# Designing a minibinder against the copper chaperone PCu(A)C

The target is the copper chaperone PCu(A)C from a Burkholderiaceae bacterium, possibly a single domain of the full protein.

Target sequence: MKRRCFFQLFLGSALLAAPVLAHHGWSSFDQDRPVYLSGTLTQVKWQNPHTEVMLRVDATKLPDGLAARALPAQQQSVDAAGILKKVQVPANAAGVWEVEFAPLSRMQAWGLSQPPKVGDRIEVIGYALADENKRVLRVEYLFAGGKVYALRSSPVN

Starting binder, a minibinder of 91 residues: MSEKERRAARSDMRDFIDMLKSFIKESRENGEFDSGPYEKLVEDYYENPELKRLFKEALREFKEFLEENPNGSPKEFLEEARKRFEKFINQ

The two are predicted to dock like this:
Amino acid sequence: MKRRCFFQLFLGSALLAAPVLAHHGWSSFDQDRPVYLSGTLTQVKWQNPHTEVMLRVDATKLPDGLAARALPAQQQSVDAAGILKKVQVPANAAGVWEVEFAPLSRMQAWGLSQPPKVGDRIEVIGYALADENKRVLRVEYLFAGGKVYALRSSPVN
Amino acid sequence: MSEKERRAARSDMRDFIDMLKSFIKESRENGEFDSGPYEKLVEDYYENPELKRLFKEALREFKEFLEENPNGSPKEFLEEARKRFEKFINQ
Repeated sequence: MKRRCFFQLFLGSALLAAPVLAHHGWSSFDQDRPVYLSGTLTQVKWQNPHTEVMLRVDATKLPDGLAARALPAQQQSVDAAGILKKVQVPANAAGVWEVEFAPLSRMQAWGLSQPPKVGDRIEVIGYALADENKRVLRVEYLFAGGKVYALRSSPVN
Repeated sequence: MSEKERRAARSDMRDFIDMLKSFIKESRENGEFDSGPYEKLVEDYYENPELKRLFKEALREFKEFLEENPNGSPKEFLEEARKRFEKFINQ
């Protein structure tokens, strides 16, 4: 009993559960291959320098009418119609994804000033890491709560 | 620089500018200017060494600006920073 039971291993194991260590610039994402993911939020880190969510993806097909959705203009010129036309569900879609949103100031500029809740369903279009062994997506378009947000850049004003 | 690399760098620049906007808002709400998480992100994220150097310099200069101007608008600083990055990207 006085043997100083060193159960520090549980704390070490908890630290291993946060291997979100590989930070990447845009050059690491396959920006020529937009992907669609849909699912349920299991974690929300609403913070700077950028926000992350964990998404349990359960969709394996594109929803009907996706290509006809209206997408907002944003400061960075993107071919929104071209993105919708070529977007695919990735082959490794089923599972849990790390989804990078944007800096809080950009999300606030789009009117997304409240965090989504664990259990909410969202849809995203974005770009996966070129390393297909990792499920990391950086968002171009977020569909949440009946609204759409272009998170690649700030709104045109 | 290739067109793909230029596109990526431009996106990284836009993210960095918006991170600075978030940094000032958060710092003023908290009453302290802690650039540490942003310095770590810049060190970890960017592989291009000249772009990384420019972001490091801009972050250091921004912290100095905020210390000298605790209630001042960052608008002119951010415009100057954007122009500097555009010159590099367009070389």

The site on the target consists largely of loops, which supply H23, H24, G25, N48, P49, Q76, P103 and R152. Short helices add W26, S27, S105 and R106, and strands add H50 and R138. The binder meets this surface with its first two helices.

All structures and effects here come from computer modelling, and none has been confirmed by experiment. Each trial makes one swap in the binder and is compared with the parent sequence, meaning the best design up to that point.

## Helix 1, from the target's W26 to its S105

Trial 1. The binder's D12 rests against the target's G25 and W26 and hydrogen bonds to the W26 backbone. What does D12N do?

Prediction: It greatly weakens binding in the model, and no reliable arrangement of the complex emerges. Asparagine is about the size of aspartate but neutral, so the bond to the target's backbone may depend on a charged acceptor.

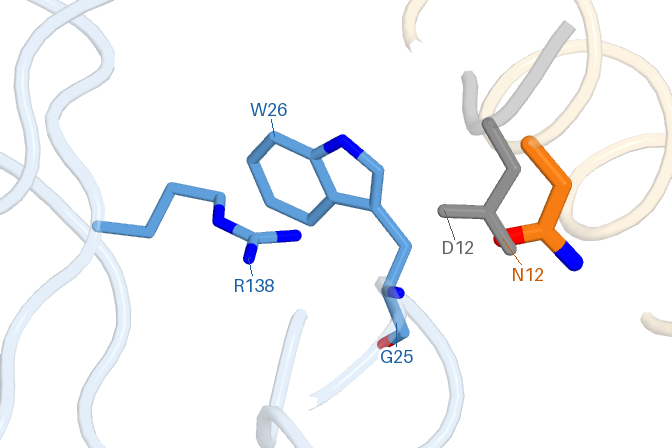
D12N overlaid on the parent's pose near target G25, W26 and R138, with the old side chain gray, the new one orange and target residues blue. In every panel, a dashed line is a polar contact in that particular model; only those that persist from model to model count as bonds in the text.

Trial 2. The binder's A8 lies against the target's W26 and S27. How does A8I fare?

Prediction: The variant scores far below the parent sequence and cannot be placed with confidence. Alanine offers only a methyl group, and a branched isoleucine probably needs more room than this spot allows.

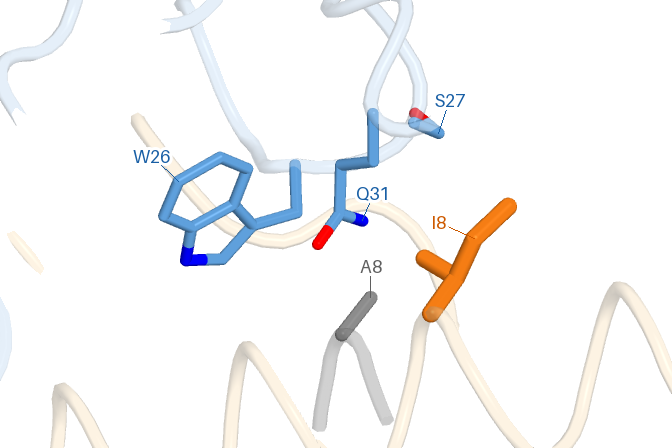
A8I beside the target's W26, S27 and Q31.

Trial 3. The binder's S22 hydrogen bonds to the target's N48 and to the side chain and backbone of S105. What follows from S22R?

Prediction: The modelled interaction gets weaker. The arginine gives up those bonds, leans on the target's P103 and brings its positive charge near the target's R106. The binder shifts, and its S11 trades target R152 for Q31. Bulk and charge repulsion are both plausible causes.

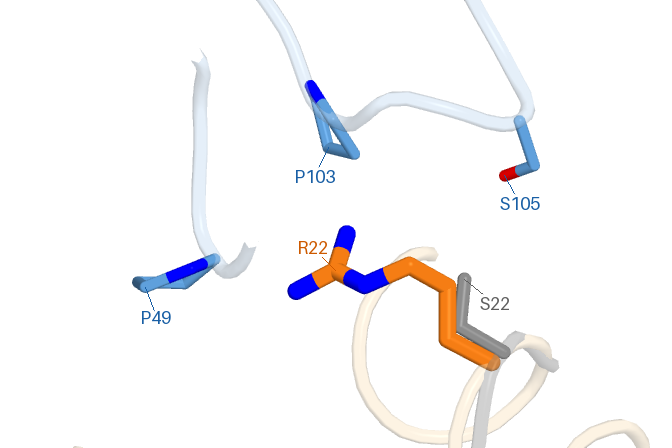
S22R near target P49, P103 and S105, with the old binder overlaid on the new pose.

Trial 4. The binder's D12 still sits on the target's G25 and W26, bonded to the W26 backbone. What about D12P?

Prediction: The swap is predicted to be severely damaging, and the binder's position becomes uncertain. Like asparagine, proline removes the carboxylate. It also lacks a backbone NH, so it may distort helix 1.

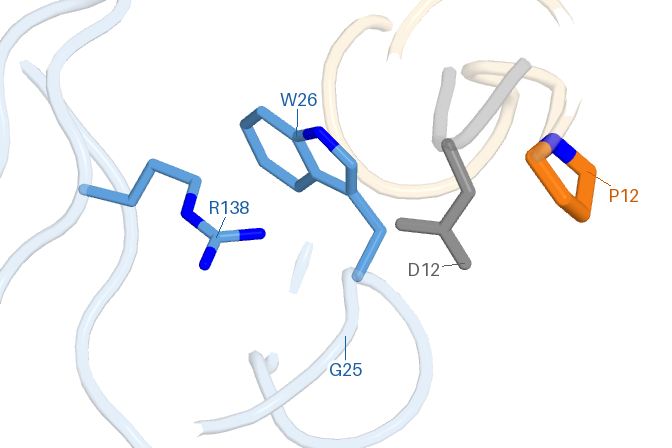
D12P overlaid on the parent's pose by target G25, W26 and R138.

## Helix 2 and the target's histidines

Trial 5. The binder's Y45 contacts the target's H24 and H50, hydrogen bonds to H50, and makes a backbone-to-backbone bond with G25. What is the effect of Y45M?

Prediction: The variant is predicted to bind more tightly, and M45 is carried forward. Methionine loses target H50 but keeps the G25 bond and nestles against H23, H24 and P49. The binder moves, and its S22 lets go of target S105. A flexible nonpolar chain may fit here better than a rigid ring.

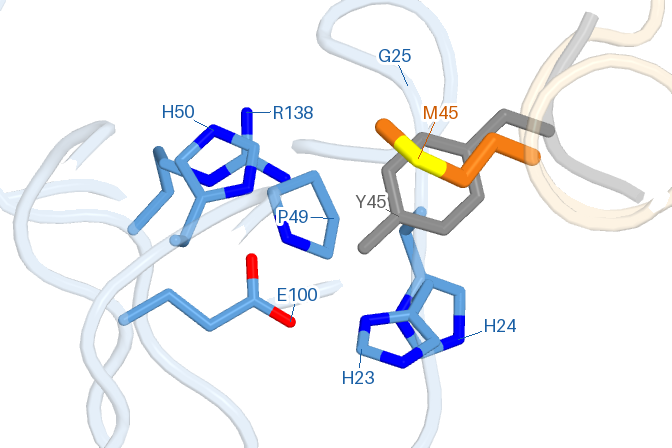
Y45M among the target's H23, H24, G25, P49 and H50.

Trial 6. The binder's M45 now lies on the target's H23, H24 and P49, its backbone bonded to G25. How does M45N compare?

Prediction: Binding is predicted to be much weaker, so methionine stays. Asparagine touches only target H24, and the G25 bond disappears. In the shifted pose, the binder's S11 also loses target Q76 and R152. A short polar side chain apparently cannot cover the surface that methionine or tyrosine does.

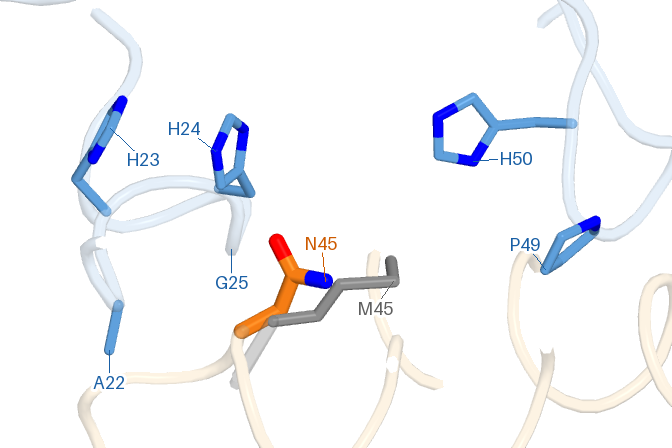
M45N beside the target's H23, H24, G25, P49 and H50.

## The ends and middle of the helix 1 face

Trial 7. The binder's E26 only grazes the target's N48. What happens with E26Y?

Prediction: It scores below the parent sequence. Tyrosine likewise makes little contact with N48, yet the pose changes. The binder's S11 loses its bond to target Q76, and its R14 loses those to Q75 and R106, despite a new bond from binder Y38 to target N48. The local contacts do not explain this rearrangement.

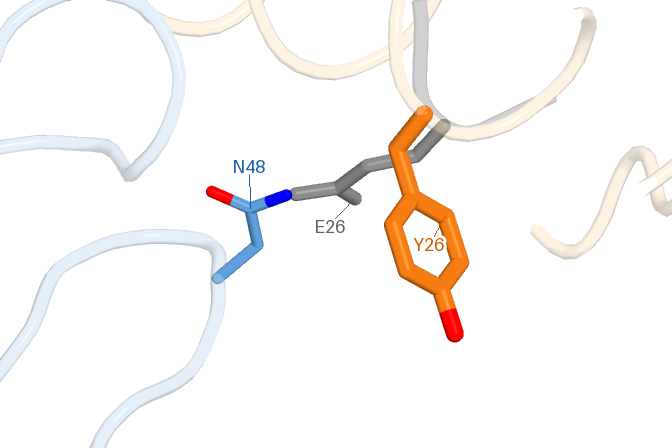
E26Y near the target's N48, with the old binder overlaid on the new pose.

Trial 8. The binder's A8 sits against the target's W26 and S27. What does A8Y bring?

Prediction: This swap is predicted to be highly damaging, leaving no dependable model of the complex. Aromatic rings can stack on tryptophan, but only given room. Taken with the isoleucine result, this suggests the helix lies too close for a large side chain.

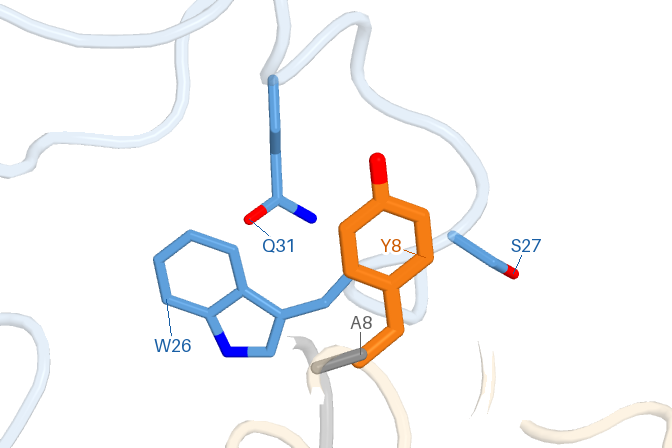
A8Y next to the target's W26, S27 and Q31.

Trial 9. The binder's D15 hydrogen bonds to the target's W26 and H50 and forms salt bridges with R106 and R138. How does D15F fare?

Prediction: The modelled interaction gets far weaker. Phenylalanine rests on target H50 and P103 in an altered pose, but it can replace none of those polar links. Nonpolar contact seems poor compensation for leaving the target's arginines without this acidic partner.

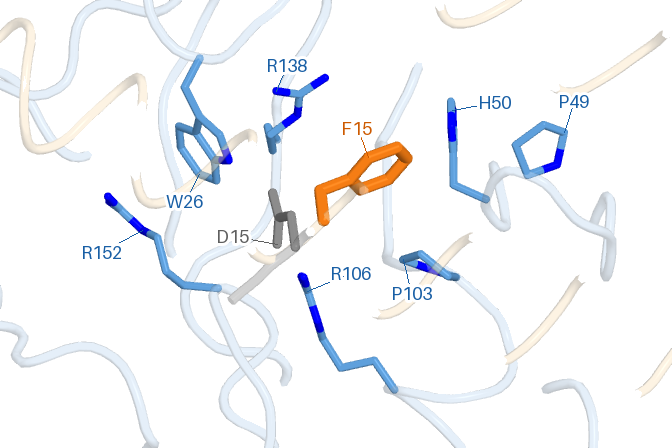
D15F amid the target's W26, H50, P103, R106 and R138.

Trial 10. The binder's D18 touches the target's P103 and R106, forms a salt bridge with R106, and has a backbone hydrogen bond with S105. What comes of D18N?

Prediction: The variant scores far below the parent sequence, with no trustworthy pose. Because the shape hardly changes, the likely cause is loss of the negative charge facing target R106.

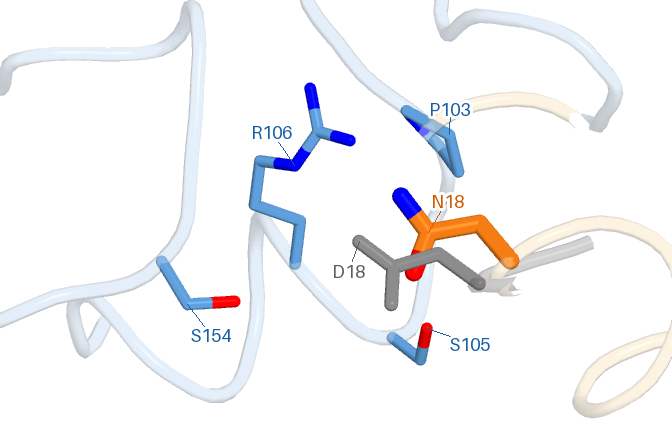
D18N overlaid on the parent's pose near target P103, S105, R106 and S154.

Trial 11. The binder's S11 lies on the target's W26 and hydrogen bonds to Q76 and R152. What does S11E do?

Prediction: It is expected to weaken binding. Glutamate stays on target W26 and forms a salt bridge with R152, but the Q76 bond is gone. The binder shifts, and its R14 loses bonds to target Q75 and R106. The longer side chain probably costs more in fit than its charge returns.

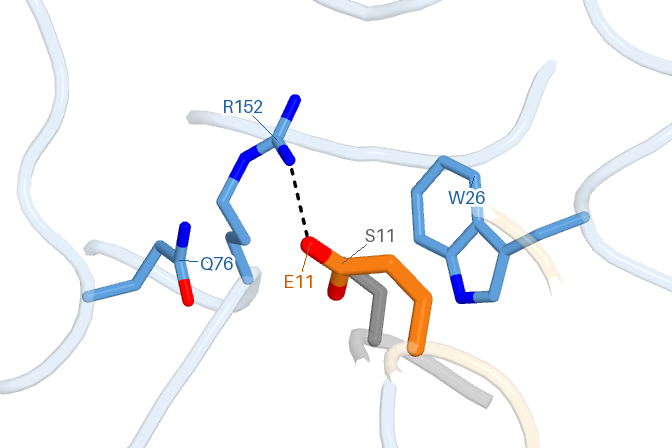
S11E with the target's W26, Q76 and R152.

Trial 12. In the current parent sequence, the binder's S22 hydrogen bonds only to the target's N48. What is the result of S22G?

Prediction: The swap is predicted to be advantageous, and G22 joins M45 in the parent sequence. Glycine hardly reaches target N48, and the pose adjusts. Glycine usually destabilizes helices, and no new contact accounts for the gain. Since arginine scores below serine here, having little bulk may matter more than making a hydrogen bond.

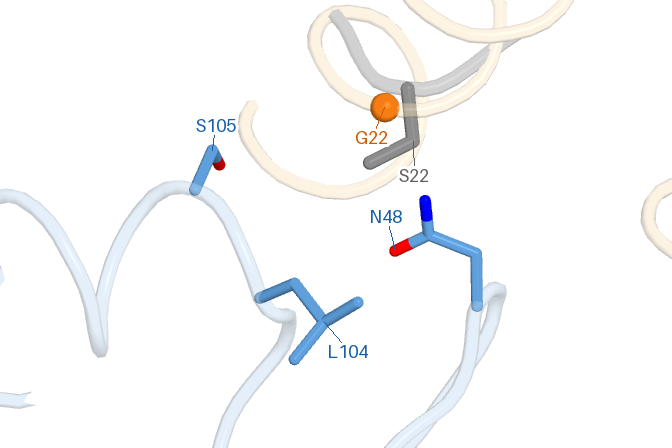
S22G near the target's N48, L104 and S105.

## The polar centre of helix 1 and its flank

Trial 13. The binder's D15 now hydrogen bonds to the target's W26 and pairs with the charge of R106. How does D15Q compare?

Prediction: The variant is predicted to bind far more weakly, and its placement is unresolved. Glutamine can hydrogen bond, but it is longer and neutral. Together with the phenylalanine result, this points to a need for negative charge, and perhaps short reach.

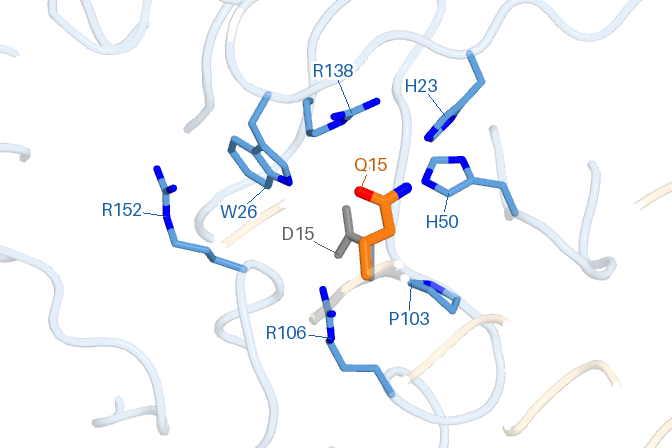
D15Q overlaid on the parent's pose among target W26, H50, R106, R138 and R152.

Trial 14. The binder's S11 still touches the target's W26 and bonds to Q76 and R152. What follows from S11N?

Prediction: The modelled interaction gets much weaker. Asparagine remains on target W26 but bonds to Q31 instead of Q76 and R152. A salt bridge gained between binder R7 and target D32 does not make up for it. As with glutamate, a larger side chain seems unable to reproduce the bonding geometry of serine.

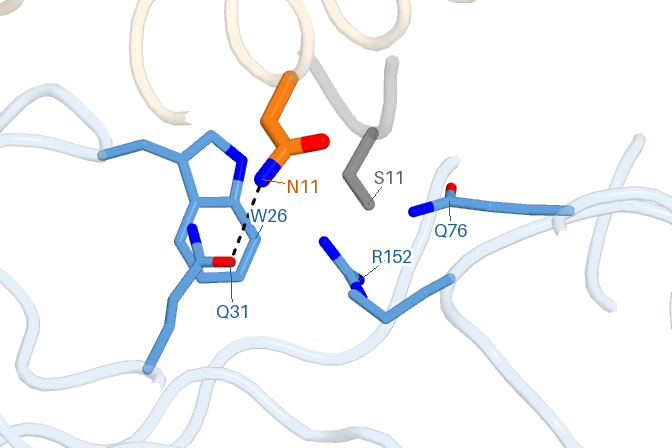
S11N beside the target's W26, Q31, Q76 and R152.

Trial 15. The binder's M19 rests on the target's P49. What happens with M19Q?

Prediction: The swap is predicted to be tolerated, scoring about level with the parent sequence, which keeps methionine. Glutamine contacts target P49 and P103 and hydrogen bonds to the P49 backbone. Its similar length probably preserves the fit, while the new bond may just offset the cost of burying a polar group.

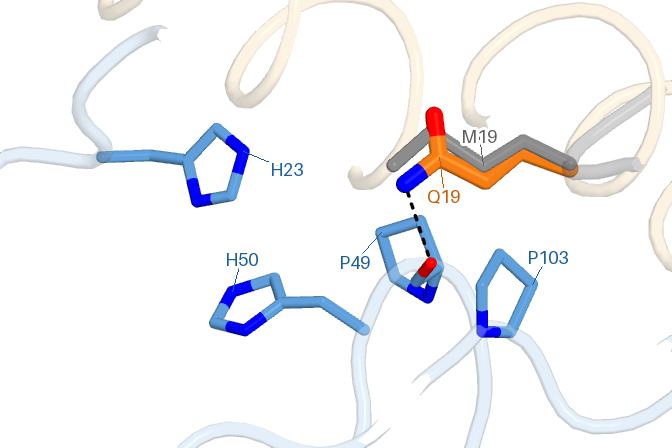
M19Q near the target's H23, P49, H50 and P103.

Trial 16. The binder's I24, in helix 1, has no lasting contact with the target. What is the effect of I24A?

Prediction: It strengthens binding in the model, and A24 is kept. Alanine also stays clear of the target. On helix 2, however, binder P37 gains contact with target P49 and binder L41 with H50, while binder M45 loses H23. The effect looks indirect, perhaps a change in how the binder's helices settle together.

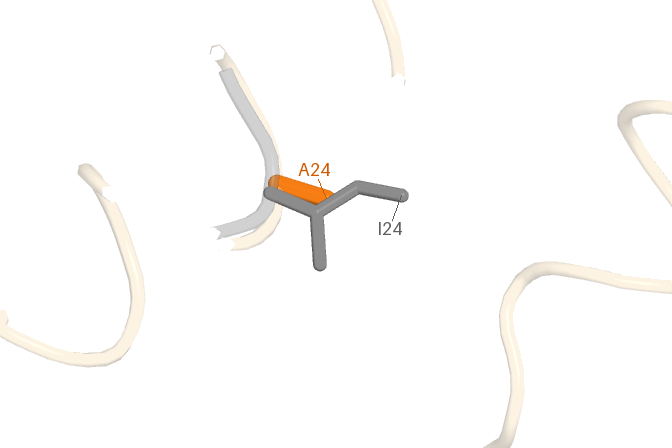
I24A, with the old binder overlaid on the new pose and no target residue near enough to be drawn.

## The whole interface

The best design carries S22G + I24A + Y45M. It scores far above the starting binder, and its interface is predicted with confidence.

Final sequence: MSEKERRAARSDMRDFIDMLKGFAKESRENGEFDSGPYEKLVEDMYENPELKRLFKEALREFKEFLEENPNGSPKEFLEEARKRFEKFINQ

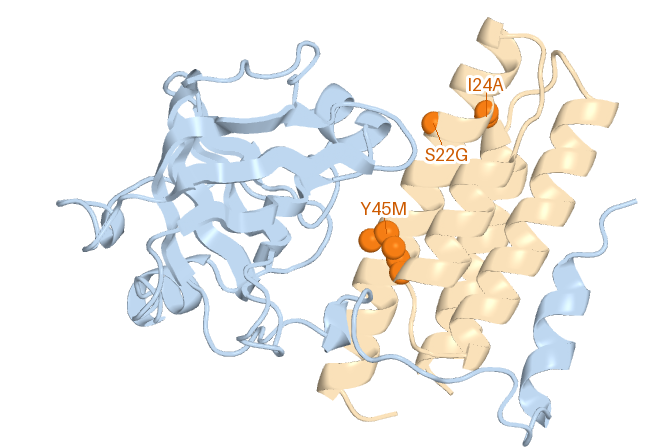
The final complex, with the target pale blue, the binder pale orange and the side chains that differ from the start as orange spheres.

The predictions favor a helix 1 that presents short acidic side chains: D12 at the backbone of the target's W26, and D15 and D18 facing its R106. They also favor small residues against target W26, namely A8 for a close fit and S11 for its bonds to target Q76 and R152.

On helix 2, methionine is the preferred residue of those tried at binder position 45, lying on target H24 with its backbone bonded to G25. The binder's P37, Y38 and L41 cover target P49, as does position 19 of helix 1, where methionine and glutamine serve about equally. At the margins, the models prefer glycine at binder position 22 and alanine at 24, for less certain reasons.

In the binder, the predictions argue against neutralizing the aspartates at 12, 15 or 18, even with similar amides, and against enlarging positions 8 or 11. They also disfavor arginine at 22, tyrosine at 26 and a short polar side chain at 45.